# Fitting a minibinder to the strands of an Enterobacteriaceae adhesin

The binder covers a groove between two β-strands of an Enterobacteriaceae adhesin. Exposed backbone runs along both edges, and largely hydrophobic side chains line the floor. The 63-residue minibinder lays its C-terminal strand in this groove and rests two helices on the surface alongside.

Target sequence: MKKLIIMLMFLPFFGFAGQYPIITSLSVSYHGNVGATYYIKQSLIEIGSAADVVLPANYWVTLGHKHTEDGVRYVVAGAGGGGRESDGIQTIGQLAKEVYDVDSGVTTIDHEGPNGFKECVAYAAIPIGNDLWDTALKPGGCMDVPPADEWCKITTPQLVLEHGNISLQNAEGSIAKENMGIQCTAEMTVTFNLVTQDKYIYLDEGRSEVTVDGKSLNTAITLEPGNSELLVQDLLTGITTEGFHTGSSVLVMMPY

Starting binder: MDEEEFKKYQEKLAYLAAMMLLLKDSDDDDDKEEYEEVKEEFEEVLEEFQEALEDFNIMFIVI

Binder residues 57 to 63 pair with target P157 to L161 on one side and target G247 to M253 on the other. The binder's M59, I61 and I63 face the floor, while its I58 and F60 lie over target V250.

Every structure and binding outcome here is a computed prediction, and none comes from an experiment. Each mutant is compared with the baseline, the best design up to that point.

## A17S/I58Y/I63Q

With A17S/I58Y/I63Q, predicted binding is weaker. The binder's A17 has no steady target contact, I58 rests on target V250, and I63 sits among target L161, I201 and L203. A polar glutamine plausibly suits that greasy site poorly, but the mutant cannot be placed reliably, and no single swap can be blamed.

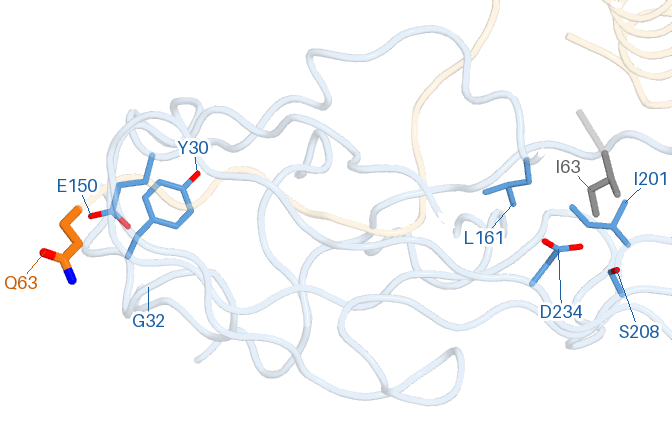
I63Q overlaid on the earlier pose, with the old side chain gray, the new one orange and target residues, including L161, I201 and D234, blue. Only one of the repeated predictions is pictured each time, with dashes for its possible hydrogen bonds; the text follows the consensus of the predictions, so the two can differ.

## L22N/M59Y

The L22N/M59Y mutant is less likely to bind, by the model, and its position is uncertain. In the baseline, binder L22 touches target F244, and M59 nestles among target I154, L159, M180 and L251. Asparagine may give up a hydrophobic contact, and tyrosine may be too bulky and polar for the methionine's pocket.

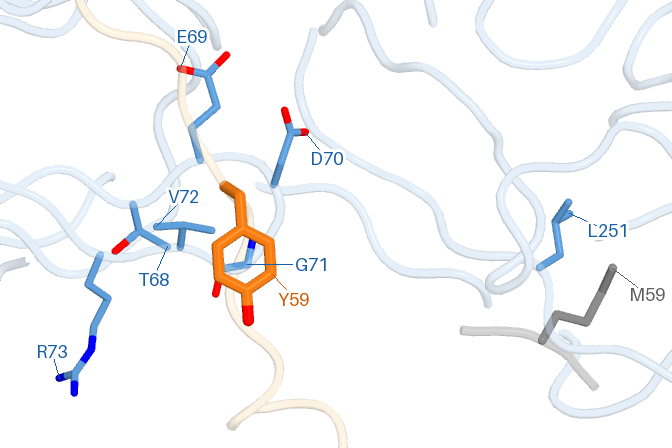
M59Y overlaid on the earlier pose, with target T68 to R73 and L251.

## L22M/I61H

The modelled interaction gets weaker with L22M/I61H. Methionine keeps binder position 22, beside target F244, hydrophobic, whereas histidine brings a polar ring to where I61 meets target L161, I201 and L251. That makes I61H the likelier culprit, though there is no trustworthy mutant structure to check.

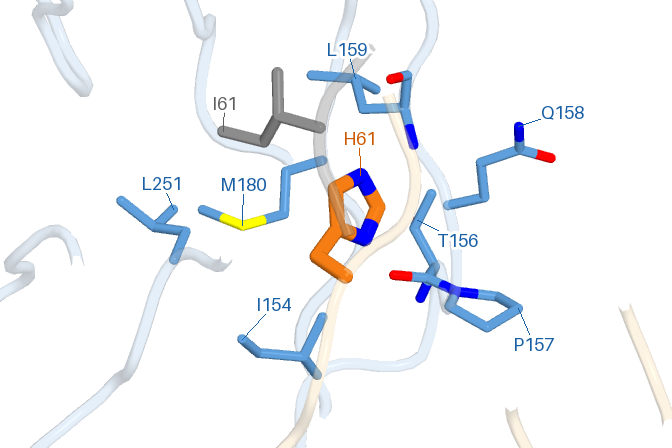
I61H overlaid on the earlier pose, with target I154, L159, M180 and L251.

## M59F

M59F alone makes predicted binding weaker and leaves the docking unresolved. Phenylalanine is hydrophobic too, so greasiness is evidently not enough. The pocket between target I154, L159, M180 and L251 probably accommodates a slim, flexible chain better than a rigid ring, which would also fit the tyrosine mutant.

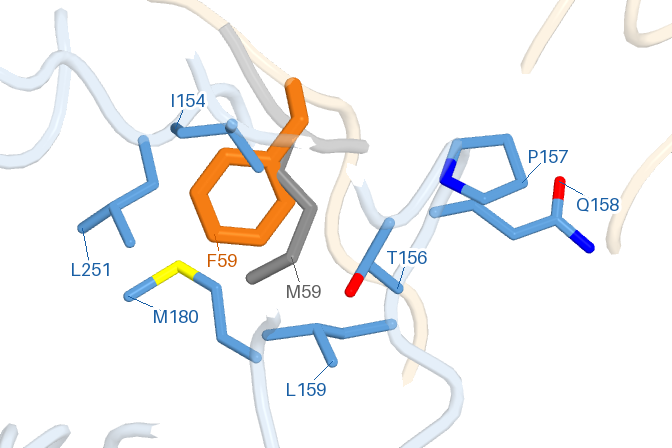
M59F among target I154, L159, M180 and L251.

## F6L/L21R/N57E

Predicted binding is stronger with F6L/L21R/N57E, which becomes the baseline. Binder L6 keeps the contact with target V195. Position 21 leaves target F244, and the arginine lies against target V160 and forms a salt bridge with E162. That target glutamate loses its bridge to binder K24, but also its close approach to the like-charged binder D25.

Binder E57 keeps most of the asparagine's contacts, giving up a hydrogen bond to the backbone of target C152. Elsewhere, binder F42 reaches target P157, L53 reaches target V195, and E54 pairs with target K66. Better charge matching may contribute, but the swaps are not separated.

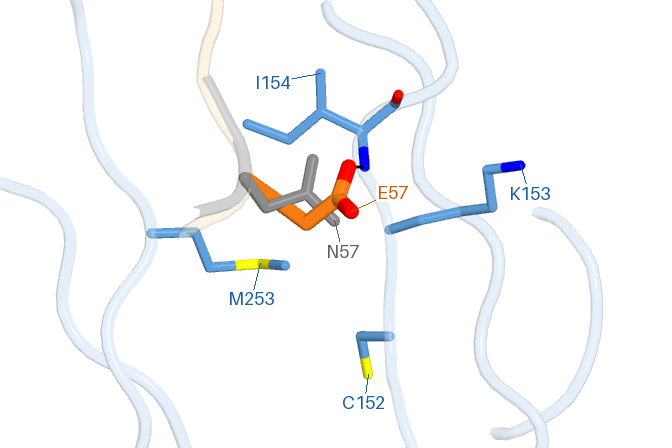
N57E beside target C152, K153, I154 and M253.

## R21M/F60Y/I61V

R21M/F60Y/I61V weakens the modelled interaction. Binder M21 trades the salt bridge with target E162 for contact with target F244. Y60 adds a hydrogen bond to target S248, while the shorter V61 no longer reaches target L251. Backbone pairing survives, so the loss may come from the missing charge or a less completely filled groove.

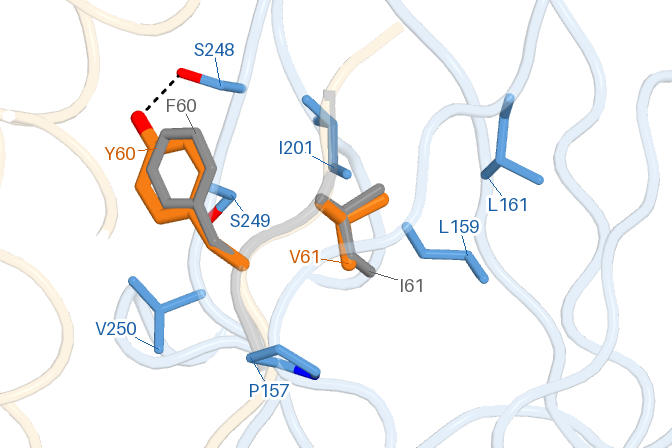
F60Y/I61V with target L161, I201, S248, S249 and V250.

## R21M/E57N/M59L

By the model, R21M/E57N/M59L is far less likely to bind. It removes the arginine that pairs with target E162, restores the starting asparagine beside target K153, and puts a branched leucine in the methionine's pocket. No dependable arrangement emerges, so contacts cannot apportion the loss.

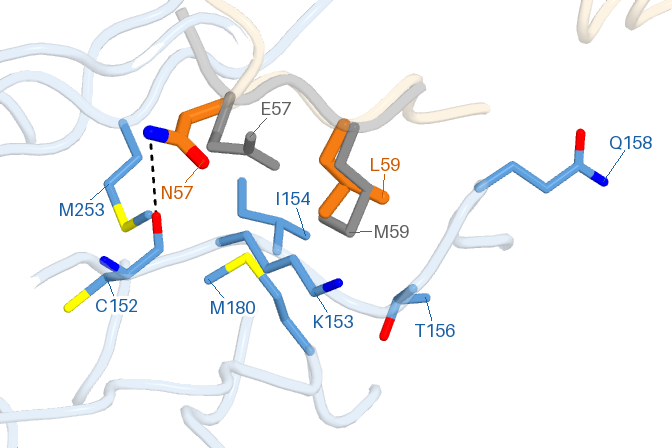
E57N/M59L with target K153, I154, M180 and M253.

## F49M/E57N

With F49M/E57N the modelled interaction gets stronger, and both swaps join the baseline. Binder M49, on the second helix, keeps the contact with target V250 and also reaches V195, perhaps because a flexible chain can span both valines. N57 makes the same contacts as the glutamate did. The visible gain is therefore at position 49, although neither swap is tested alone.

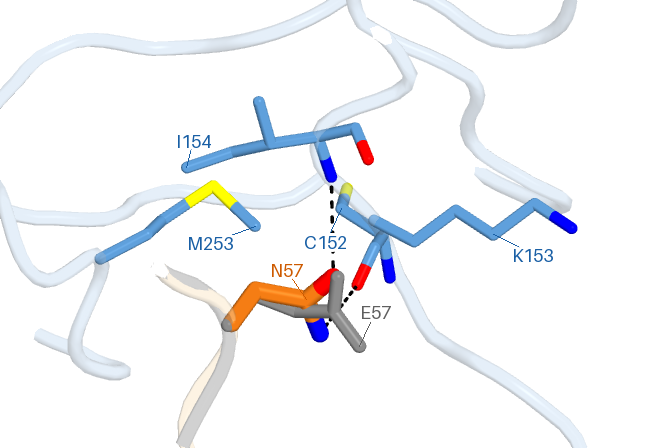
E57N beside target C152, K153, I154 and M253.

## M59L/V62A

Predicted binding is much weaker for M59L/V62A. Binder L59 touches everything the methionine did, plus target P157, and A62 keeps its backbone bonds to target L159 and L161. Salt bridges from binder R21 to target E162 and from binder D55 to target K118 disappear, but the contacts at the swapped positions do not explain so large a drop.

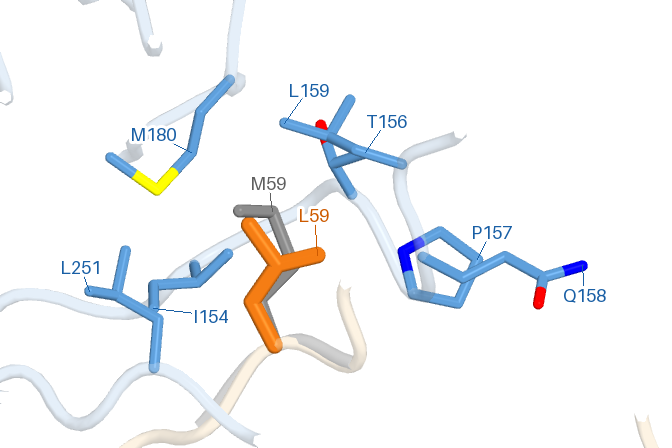
M59L with target I154, P157, L159, M180 and L251.

## F56E

F56E leaves the design less likely to bind, by the model. In the loop before the binder's strand, F56 lies against target F117, V252, M254 and P255. Glutamate finds no lasting contact, and nearby binder L53 and E54 lose contacts too. A carboxylate is presumably a poor substitute for an aromatic ring on this nonpolar patch.

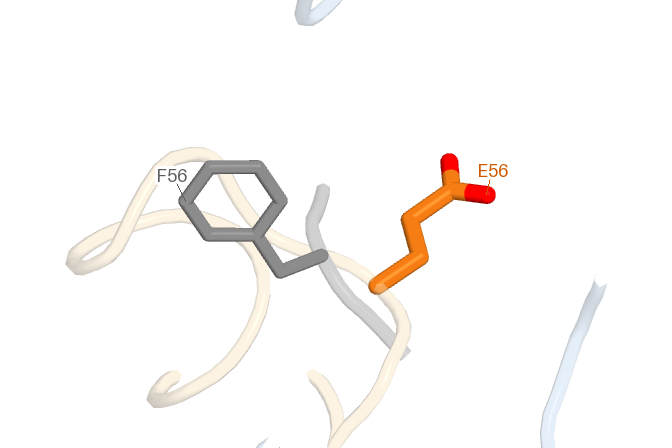
F56E, with the earlier binder overlaid on the new pose.

## E54D

E54D strengthens predicted binding and is carried into the baseline. The binder's glutamate forms salt bridges with target K66 and R73, whereas the shorter aspartate instead bonds through its backbone to target S29. Binder D55 moves from target K118 to a hydrogen bond with H31, and F56 exchanges target F117 for Y39. The loop may simply sit better this way, despite the lost charge pairs.

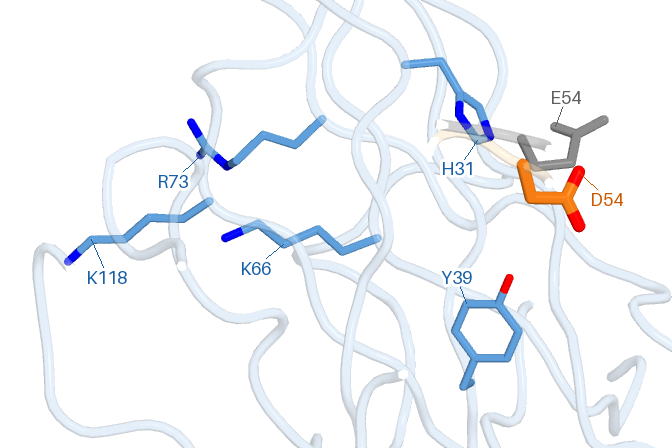
E54D with target H31, Y39, K66, R73 and K118.

## Q10N/M59L

The modelled interaction gets far weaker with Q10N/M59L. Binder Q10 only grazes the target, while N10 hydrogen-bonds to target S248, and L59 retains the methionine's neighbours. The binder's loop loses its bonds to target S29 and H31. Leucine at 59 is the recurring suspect, though its own contacts show no defect.

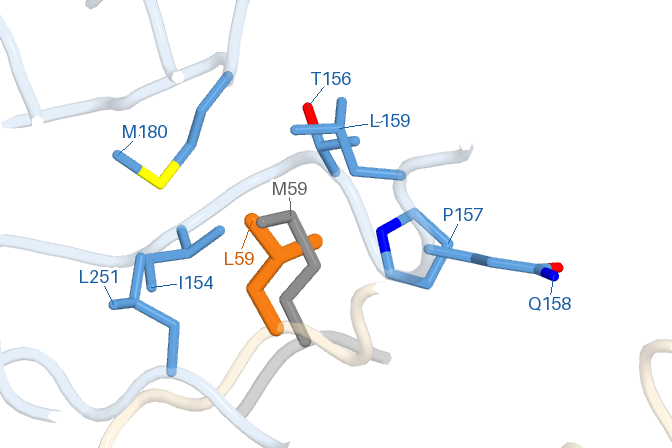
M59L with target I154, T156, Q158, M180 and L251.

## V62A

V62A leaves predicted binding essentially unchanged, and the baseline keeps its valine. This binder position holds target L159 and L161 through its backbone, which alanine can do equally well. Meanwhile, binder D54 switches from target S29 to K66 and R73 at no evident cost, a reason not to lean too hard on any one loop arrangement.

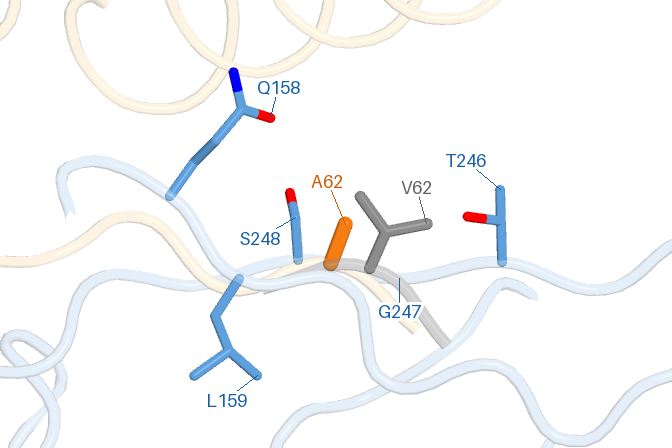
V62A with target Q158, L159, T246, G247 and S248.

## Q50H/M59L/V62A

The Q50H/M59L/V62A mutant is much less likely to bind, by the model, and has no well-defined placement. Binder Q50 makes no persistent target contact in the baseline, and V62A alone is neutral. Suspicion again falls on leucine in the methionine's pocket, although an effect of the histidine cannot be excluded.

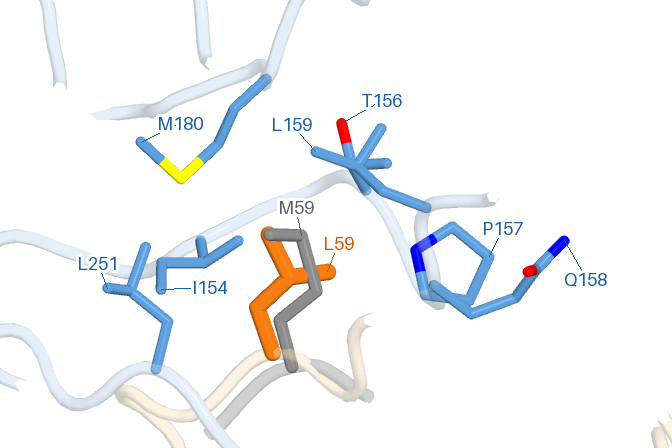
M59L with target I154, Q158, L159, M180 and L251.

## M59L/V62A with D54 in place

On the baseline carrying D54, M59L/V62A gives weaker predicted binding. Both swapped residues keep their contacts, while binder F42 loses target P157 and the loop lets go of target S29 and H31. Since V62A alone changes little on this same baseline, the loss points to M59L. Leucine's branched shape probably fits the pocket less well, even though it touches the same residues.

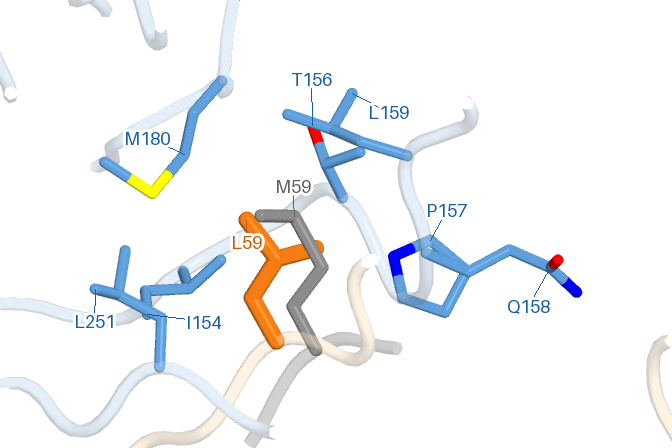
M59L with target I154, T156, L159, M180 and L251.

## The final design: F6L/L21R/F49M/E54D

The best design is the baseline established by E54D, and its predicted binding is far stronger than that of the start, with a confidently modelled interface. It carries F6L/L21R/F49M/E54D, with position 57 back to asparagine.

Final binder: MDEEELKKYQEKLAYLAAMMRLLKDSDDDDDKEEYEEVKEEFEEVLEEMQEALDDFNIMFIVI

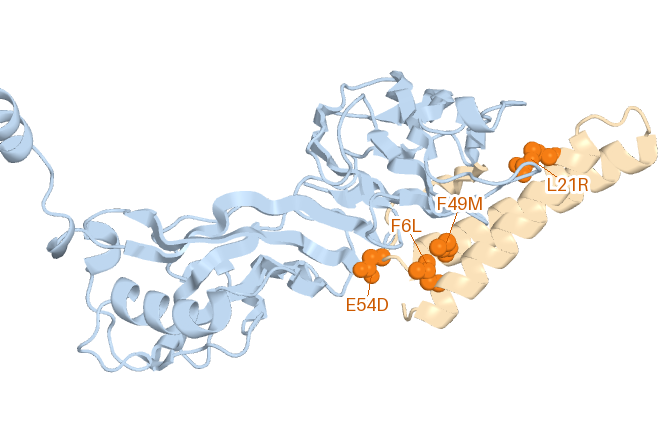
The whole final complex, with the target pale blue, the binder pale orange and side chains that differ from the start as orange spheres.

## What this target wants from a binder

The predictions favor a strand that pairs with both edges of the groove and fills its floor with binder M59, I61 and I63. Methionine at 59 is the clearest preference, since every mutant with a ring or a leucine there fares worse. Isoleucine looks safest at 61 and 63, though the smaller or polar alternatives appear only alongside other swaps. Position 62 contributes through its backbone and tolerates alanine.

Outside the strand, the model favors binder F56 on the nonpolar patch around target V252, M254 and P255, and aspartate over glutamate at 54. Hydrophobic helix residues complete the interface, with binder L6 and M49 at target V195, and F42 and L46 at target P157. Binder R21 arrives in a favorable combination, but its salt bridge does not persist in the final model. The swaps to avoid, by these predictions, are an acidic residue at 56, polar groups facing the groove floor, and branched or aromatic replacements for M59.